Engineer: The target is a methyltransferase domain-containing protein from Streptomyces, possibly just one domain of it.

Target sequence: MRAVYDTVAEEYDALLADQLAGQPLDRAVLAAFSDLVREAEAGPVADLGCGTGRVTAHLRDLGVEVFGVDLSPGMVGVARRRYPDLRFEVGSMADTGLPDASLGGILAWYATVHTPPADLPAVFAEFRRLLAPGGRVLLGFKVSGEPGGEVRRLERAHGHAVRLDVRWTHPDRMAALVARAGLPEEARWIREPDATDGPRAGRQGFLLARRPGRGDPPMT

Starting 68-residue minibinder: MKIEDLSPEDRERAEGAIAVSDVLLFEGKVTIDQAREFLKEHAEKYDLDPEVFDDYLAEIEEEYKDYL

Co-folded model of the target and the binder:
């Protein structure tokens, strides 16, 4: 996974540079998240799985104190060159090394599309550890109508060592996984794919969840 | 020249470009012509023989012939 994006980071960035400009519904979801984390004033936002930093920069433009983390040194290199005013670090969203309760928000924008479902509990446990009470996470993900989800395995007849599985997840399952980690759902949005996604990209999902604040009723 | 003939580093570069190209094509985010150009630019960037992509390009032309 890491090596795949390292070798194409600049070309990938060029292909996606203006994607958000064509996605008003995605921008609306990001704006809602930005307003909520700014109002809560619970700490900075981490963009986990930030890639080349396009969405990190978008949150900064909305007034969010934000930094990015990505597993790929190549992606982080591009992000640092393109957005020198922002902080980017190489790291894993499953084990960030950041302090407990240090974040007011987490963005995971299509960051789990390659993550096996069996590994998602550890990812969301880390998110729960990182968020301050009252902090929020926004997930962007590909939607499946199948309860067990869907996966496309990208292998070719001429054999490649790198596999890049792409996963679609049922929104109820995603919400359940996040809630089991102690992050109950506040809202979700589901939209049809548009020209910027491609006709076979499937539906796109966005899930907003919140770590209960001090004094909030127990969730389980 | 074939992908398997490349150094480990160059093979990783070629395979990464193919993997990303495949995701974008499957979703319909790019056309085959755009994928071909992406791979050509990638080969130029890393001084790869562009023929390393010929087998892959033949596969996607067949797979996506009805989507052109």
């Amino acid at each position: 996974m890491r090596a795949v994006y390292d070798t194409v980071a600049e070309e990938y960035d060029a292909l996606l540079a203006d994607q958000l400009a064509g996605q008003p519904l995605d921008r609306a979801v990001l704006a809602a998240f930005s307003d909520l984390v700014r109002e809560a004033e619970a700490g900075p936002v981490a963009d986990l799985g930030c890639g080349t930093g396009r969405v990190t920069a978008h949150l900064r433009d909305l007034g969010v104190e934000v930094f990015g983390v990505d597993l790929s040194p190549g992606m982080v290199g591009v992000a640092r060159r393109r957005y020198p005013d922002l902080r980017f670090e190489v790291g894993s969203m499953a084990d960030t090394g950041l302090p407990d309760a240090s974040l007011g928000g987490i963005l995971a924008w299509y960051a789990t599309v390659h993550t096996p479902p069996a590994d998602l509990p550890a990812v969301f446990a880390e998110f729960r550890r990182l968020l301050a009470p009252g902090g929020r996470v926004l997930l962007g993900f590909k939607v499946s109508g199948e309860p067990g989800g869907e996966v496309r395995r990208l292998e070719r007849a001429h054999g490649h060592a790198v596999r890049l599985d792409v996963r679609w997840t049922h929104p109820d399952r995603m919400a359940a996984l996040v809630a089991r980690a102690g992050l109950p759902e506040e809202a979700r949005w589901i939209r049809e794919p548009d020209a910027t996604d491609g006709p076979r990209a499937g539906r796109q999902g966005f899930l907003l969840a919140r770590r209960p604040g001090r004094g909030d009723p127990p969730m389980t | 020249m074939k992908i398997e003939d490349l150094s480990p580093e160059d093979r990783e570069r070629a395979e990464g470009a193919i993997a990303v190209s495949d995701v974008l094509l499957f979703e319909g985010k790019v056309t085959i012509d755009q994928a071909r150009e992406f791979l050509k630019e990638h080969a130029e960037k890393y001084d790869l023989d562009p023929e390393v992509f010929d087998d892959y390009l033949a596969e996607i032309e067949e797979e996506y012939k009805d989507y052109l």

Where does the binder sit?

Analyst: Against the target's N-terminal helical region and the strands and loops around K142 to W168. All structures and outcomes here come from computation, not experiment. Each trial is compared with the parent, the best design so far.

Engineer: How does E15L stack up against the starting parent?

Analyst: Roughly level in predicted binding. Leucine keeps target H160 and trades a hydrogen bond to A161's backbone for contact with V162.

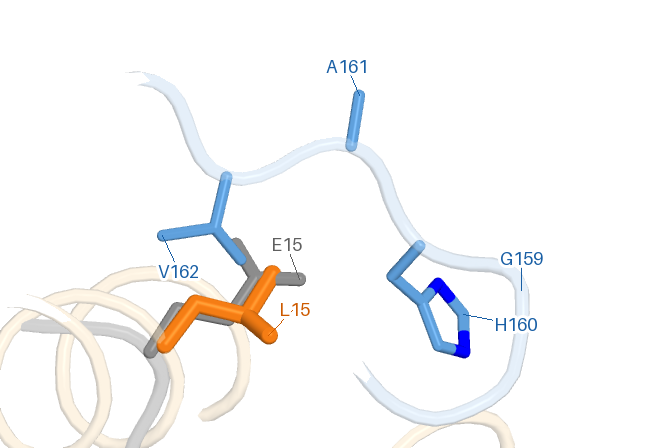
E15L near target H160, A161 and V162, with the old side chain gray, the new orange and target residues blue. The close-ups each come from a single predicted structure, whose polar contacts are dashed; a bond that most other predictions lack is treated as absent in the text.

Engineer: Does binding rise after E27K?

Analyst: No, it is predicted to stay flat. Lysine meets target H114 and makes a backbone hydrogen bond with K142, while gains and losses elsewhere may cancel.

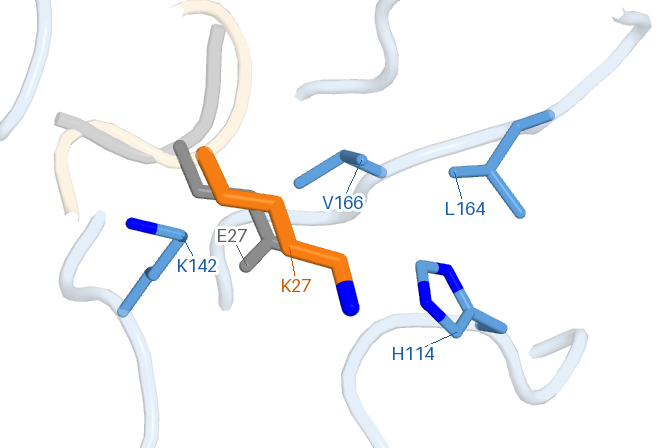
E27K near target H114 and K142, the old binder overlaid on the new pose.

Engineer: What is the expected outcome of E27Q?

Analyst: Probably unchanged binding. Packing against target K142 becomes a backbone hydrogen bond, so the negative charge seems dispensable in this parent.

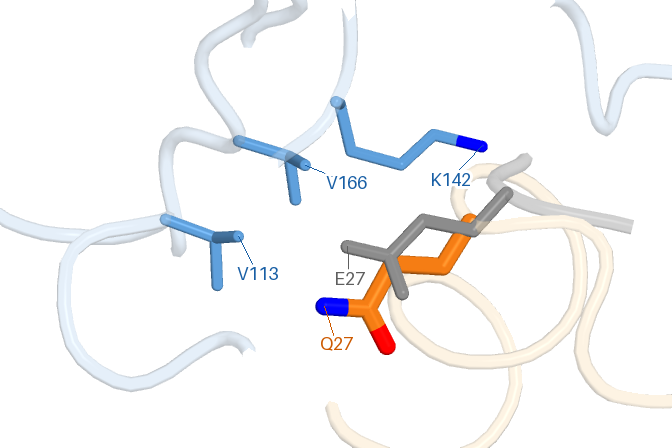
E27Q near target K142, the old binder overlaid on the new pose.

Engineer: How does E27F/E59V compare?

Analyst: Behind the parent in predicted binding. The variant cannot be placed reliably, leaving its contacts unknown. Valine cannot retain E59's salt bridge to target R156 or hydrogen bonds to A157 and H158, but either substitution could be responsible.

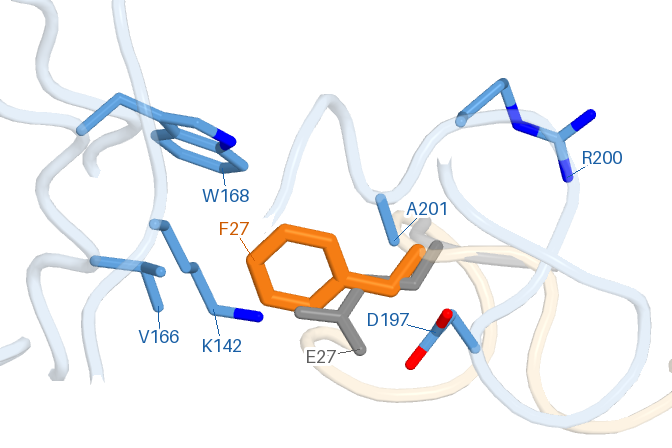
E27F overlaid on the parent's pose, near target K142, V166 and W168.

Engineer: Does E15Q/E63Q raise binding?

Analyst: No, modelled binding stays flat. Q15 keeps target H160 but loses the bond to A161. Q63 replaces salt bridges to target R152 and R156 with a hydrogen bond to R156, suggesting those bridges add little.

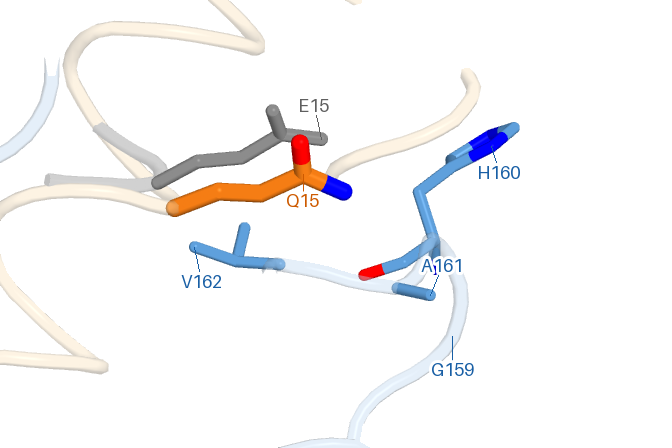
E15Q near target H160 and A161.

Engineer: What should we expect from A19Y?

Analyst: Much stronger predicted binding, making this the parent. Alanine touched target L164; tyrosine reaches V8, A157, H160 and V162 and hydrogen-bonds to V4's backbone. The binder shifts, bringing its L24 against target L15 and L16, and its L25 against target P199. The ring plausibly helps by bridging helix and loop.

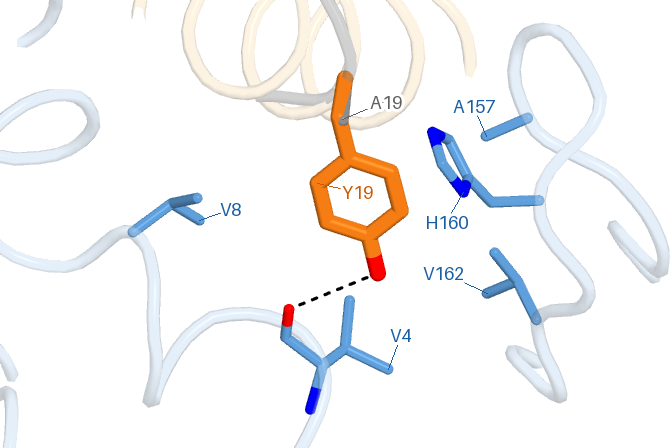
A19Y near target V4, V8 and H160, the old binder overlaid on the new pose.

Engineer: How does K29R stack up?

Analyst: Roughly level, by prediction. The backbone hydrogen bond with target Q19 remains. Arginine adds packing and a hydrogen bond to target Y12, perhaps offset by repulsion from target R54.

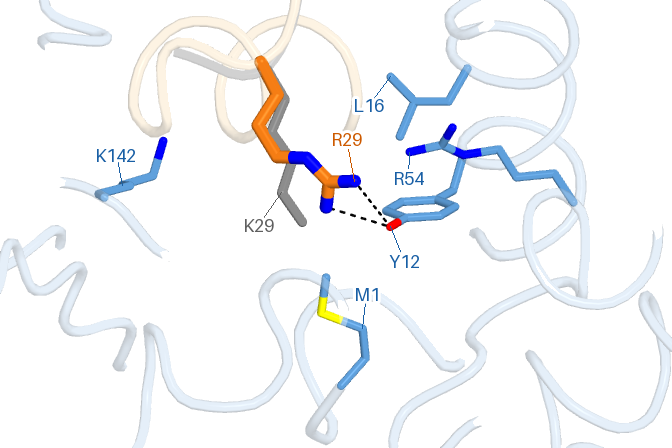
K29R near target Y12 and R54.

Engineer: Does binding rise with F38M?

Analyst: No, it is predicted to fall. Phenylalanine covers target E11, A14 and L15, whereas methionine touches Y12 and L15. A flat, rigid ring may suit that helix face better than a flexible chain.

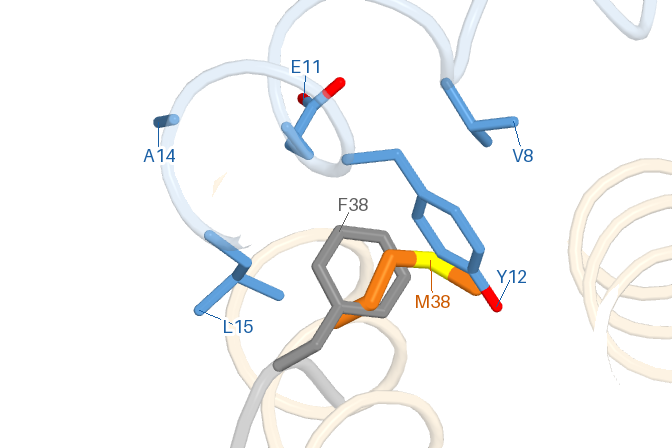
F38M near target E11, Y12, A14 and L15.

Engineer: What is expected of Q34Y/F38M?

Analyst: Probably diminished binding. Y34 gains packing and a hydrogen bond at target L15, but M38 loses target E11 and A14. F38M was unfavorable alone, so the tyrosine need not be at fault.

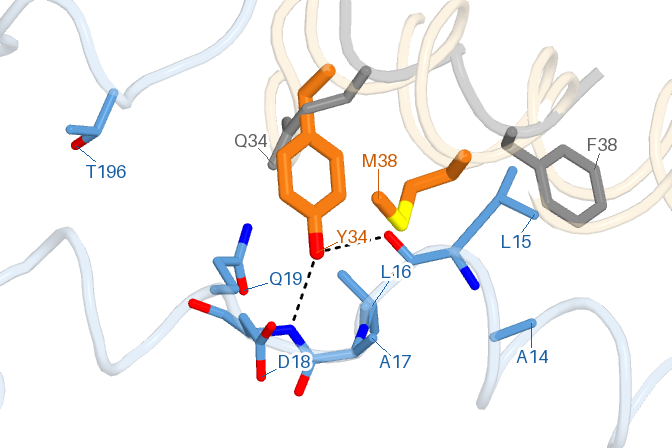
Q34Y/F38M near target A14 and L15.

Engineer: Where does D22Y/A35V stand?

Analyst: Ahead in predicted binding, and both substitutions carry forward. Y22 keeps target A157 but loses aspartate's hydrogen bond to H158's backbone. V35, like alanine, only grazes target L15. These contacts don't explain the gain, and neither substitution is isolated.

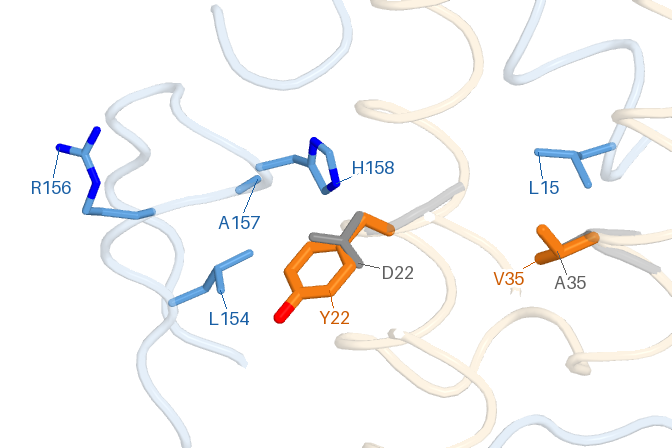
D22Y/A35V near target L15, A157 and H158.

Engineer: Does S21A/F26W increase binding?

Analyst: No, computed binding falls. Position 21 still just brushes target L15, and tryptophan keeps phenylalanine's contacts with target R152, R153, L154 and V166. Binder E27 loses packing against target Y5 and H114, possibly displaced by the larger ring, though S21A may contribute.

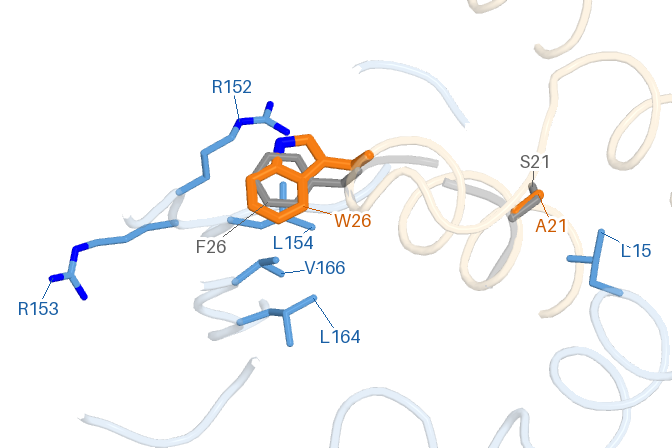
S21A/F26W near target L15, R152 and L154.

Engineer: What is the outlook for S21M/Y67W?

Analyst: Much weaker predicted binding. M21 now presses against target L15, while W67 loses target P199 and the hydrogen bond to R200. Binder Y19 also loses its bond to target V4 and contact with V8. Added bulk at either position may unseat the binder.

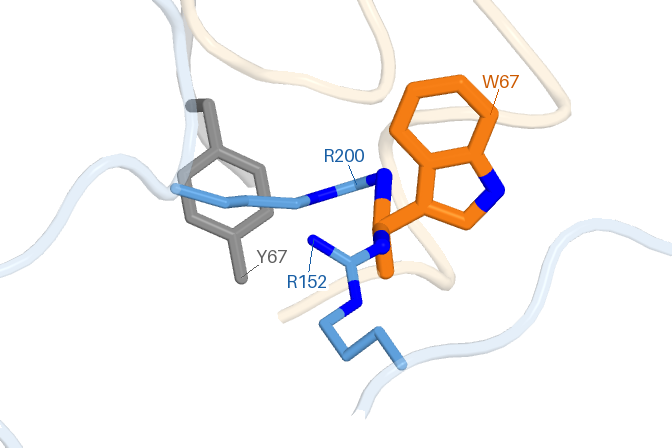
Y67W near target R152 and R200, the old binder overlaid on the new pose.

Engineer: How does Y19F/Y67F compare?

Analyst: Roughly level in modelled binding. Hydrogen bonds to target V4 and R200 disappear, but both rings keep most of their neighbors. Their packing apparently matters more than their hydroxyls.

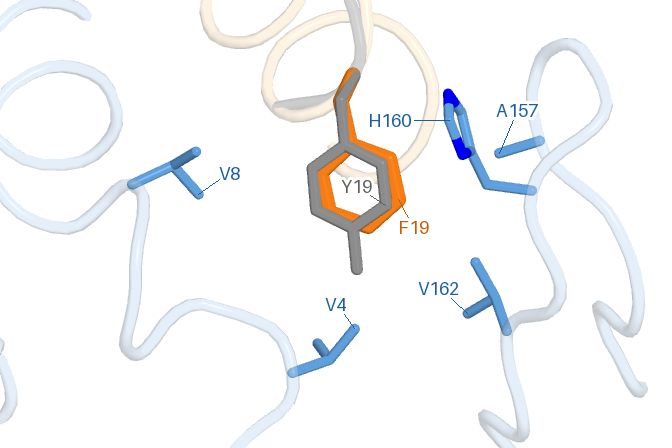
Y19F near target V4, V8, A157 and V162.

Engineer: Does binding rise after L24Y?

Analyst: No, it is expected to fall. Leucine nestles among target Y5, Y12, L15 and L16; tyrosine keeps only Y12 and L16. Binder V20 and V23 also lose target Y5, suggesting the ring fits poorly.

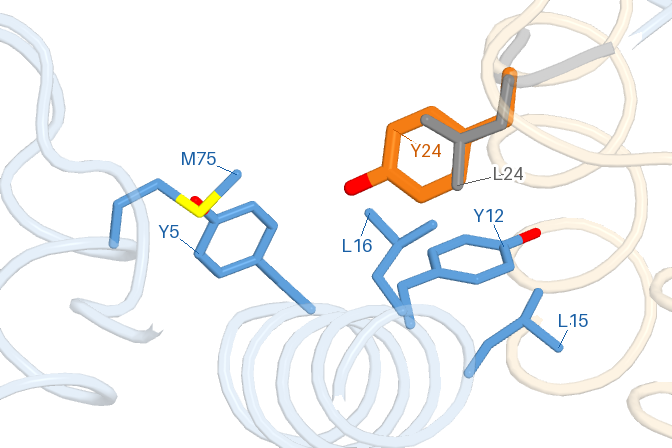
L24Y near target Y5, Y12, L15 and L16.

Engineer: What is the expected outcome of G28I?

Analyst: Sharply diminished binding is predicted, with no dependable placement of the variant. Glycine's backbone hydrogen-bonds to that of target G198. A branched side chain may block this close approach or strain the binder's loop.

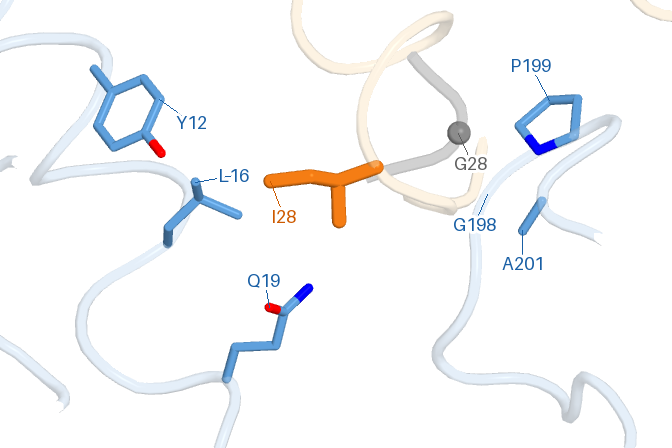
G28I overlaid on the parent's pose, near target G198 and P199.

Engineer: How does Q34R stack up?

Analyst: Ahead in predicted binding, so it becomes the parent. Glutamine scarcely reached target L15 and T196. Arginine lies against target L15 and hydrogen-bonds to the backbones of A14 and L15, plausibly because its long, positive side chain reaches carbonyls near the helix end.

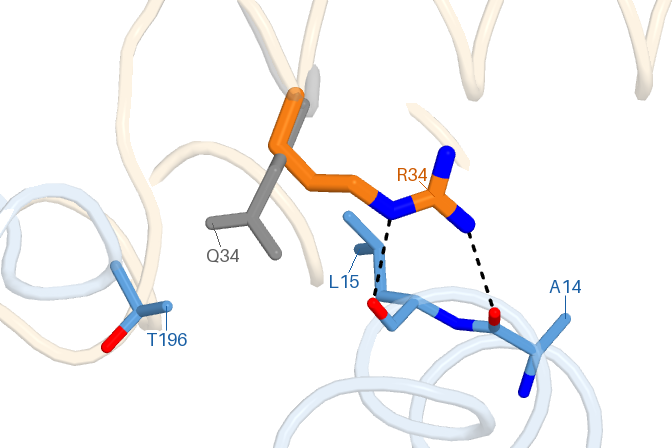
Q34R near target A14, L15 and T196.

Engineer: Does L24I raise binding?

Analyst: No, predicted binding falls. Isoleucine touches the same target residues as leucine, so contacts don't explain it. Branching nearer the backbone may fit less well.

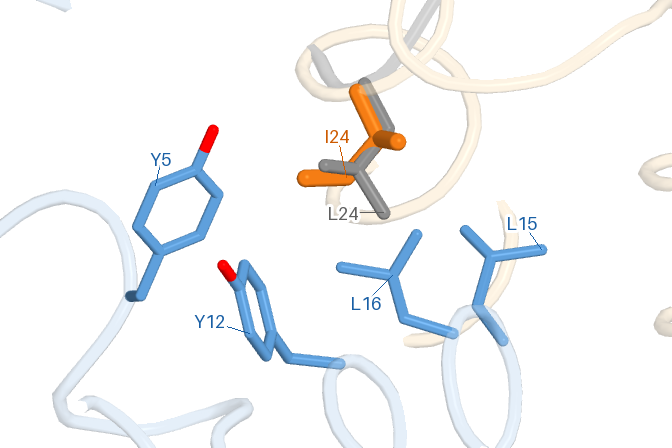
L24I near target Y5, Y12, L15 and L16.

Engineer: What should we expect from L24H?

Analyst: Probably diminished binding, by prediction. Histidine loses target Y5, as do binder V20 and V23. Together with tyrosine and isoleucine, this suggests the pocket prefers leucine's particular shape.

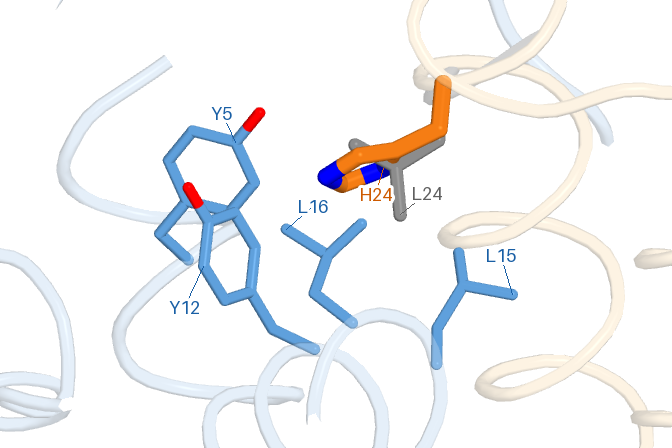
L24H near target Y5, Y12, L15 and L16.

Engineer: Which design comes out best?

Analyst: The A19Y/D22Y/Q34R/A35V variant, far ahead of the start in predicted binding and with a confidently modelled interface.

Its sequence: MKIEDLSPEDRERAEGAIYVSYVLLFEGKVTIDRVREFLKEHAEKYDLDPEVFDDYLAEIEEEYKDYL

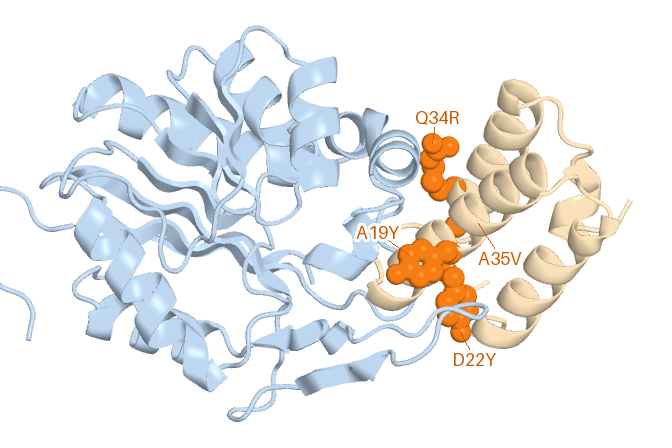
The final complex, target pale blue and binder pale orange, with side chains that differ from the start as orange spheres.

Engineer: What does this target want from a binder?

Analyst: The predictions favor a largely hydrophobic face on the binder's first helix: an aromatic at 19 between target V8 and V162, leucine at 24 among target Y5, Y12, L15 and L16, and phenylalanine at 26 across the target's strands. Beyond it, they favor glycine at 28 beside target G198, arginine at 34 for the target helix's backbone, and phenylalanine at 38 along that helix. Tyrosine or phenylalanine at 67 appears to suit target P199 and R200, while binder Y22 and V35 are supported only as a pair.

They argue against reshaping 24, putting isoleucine at 28 or methionine at 38, and the combinations E27F/E59V, S21A/F26W and S21M/Y67W. Simply neutralizing the glutamates at 15, 27 and 63 offers little in the starting design.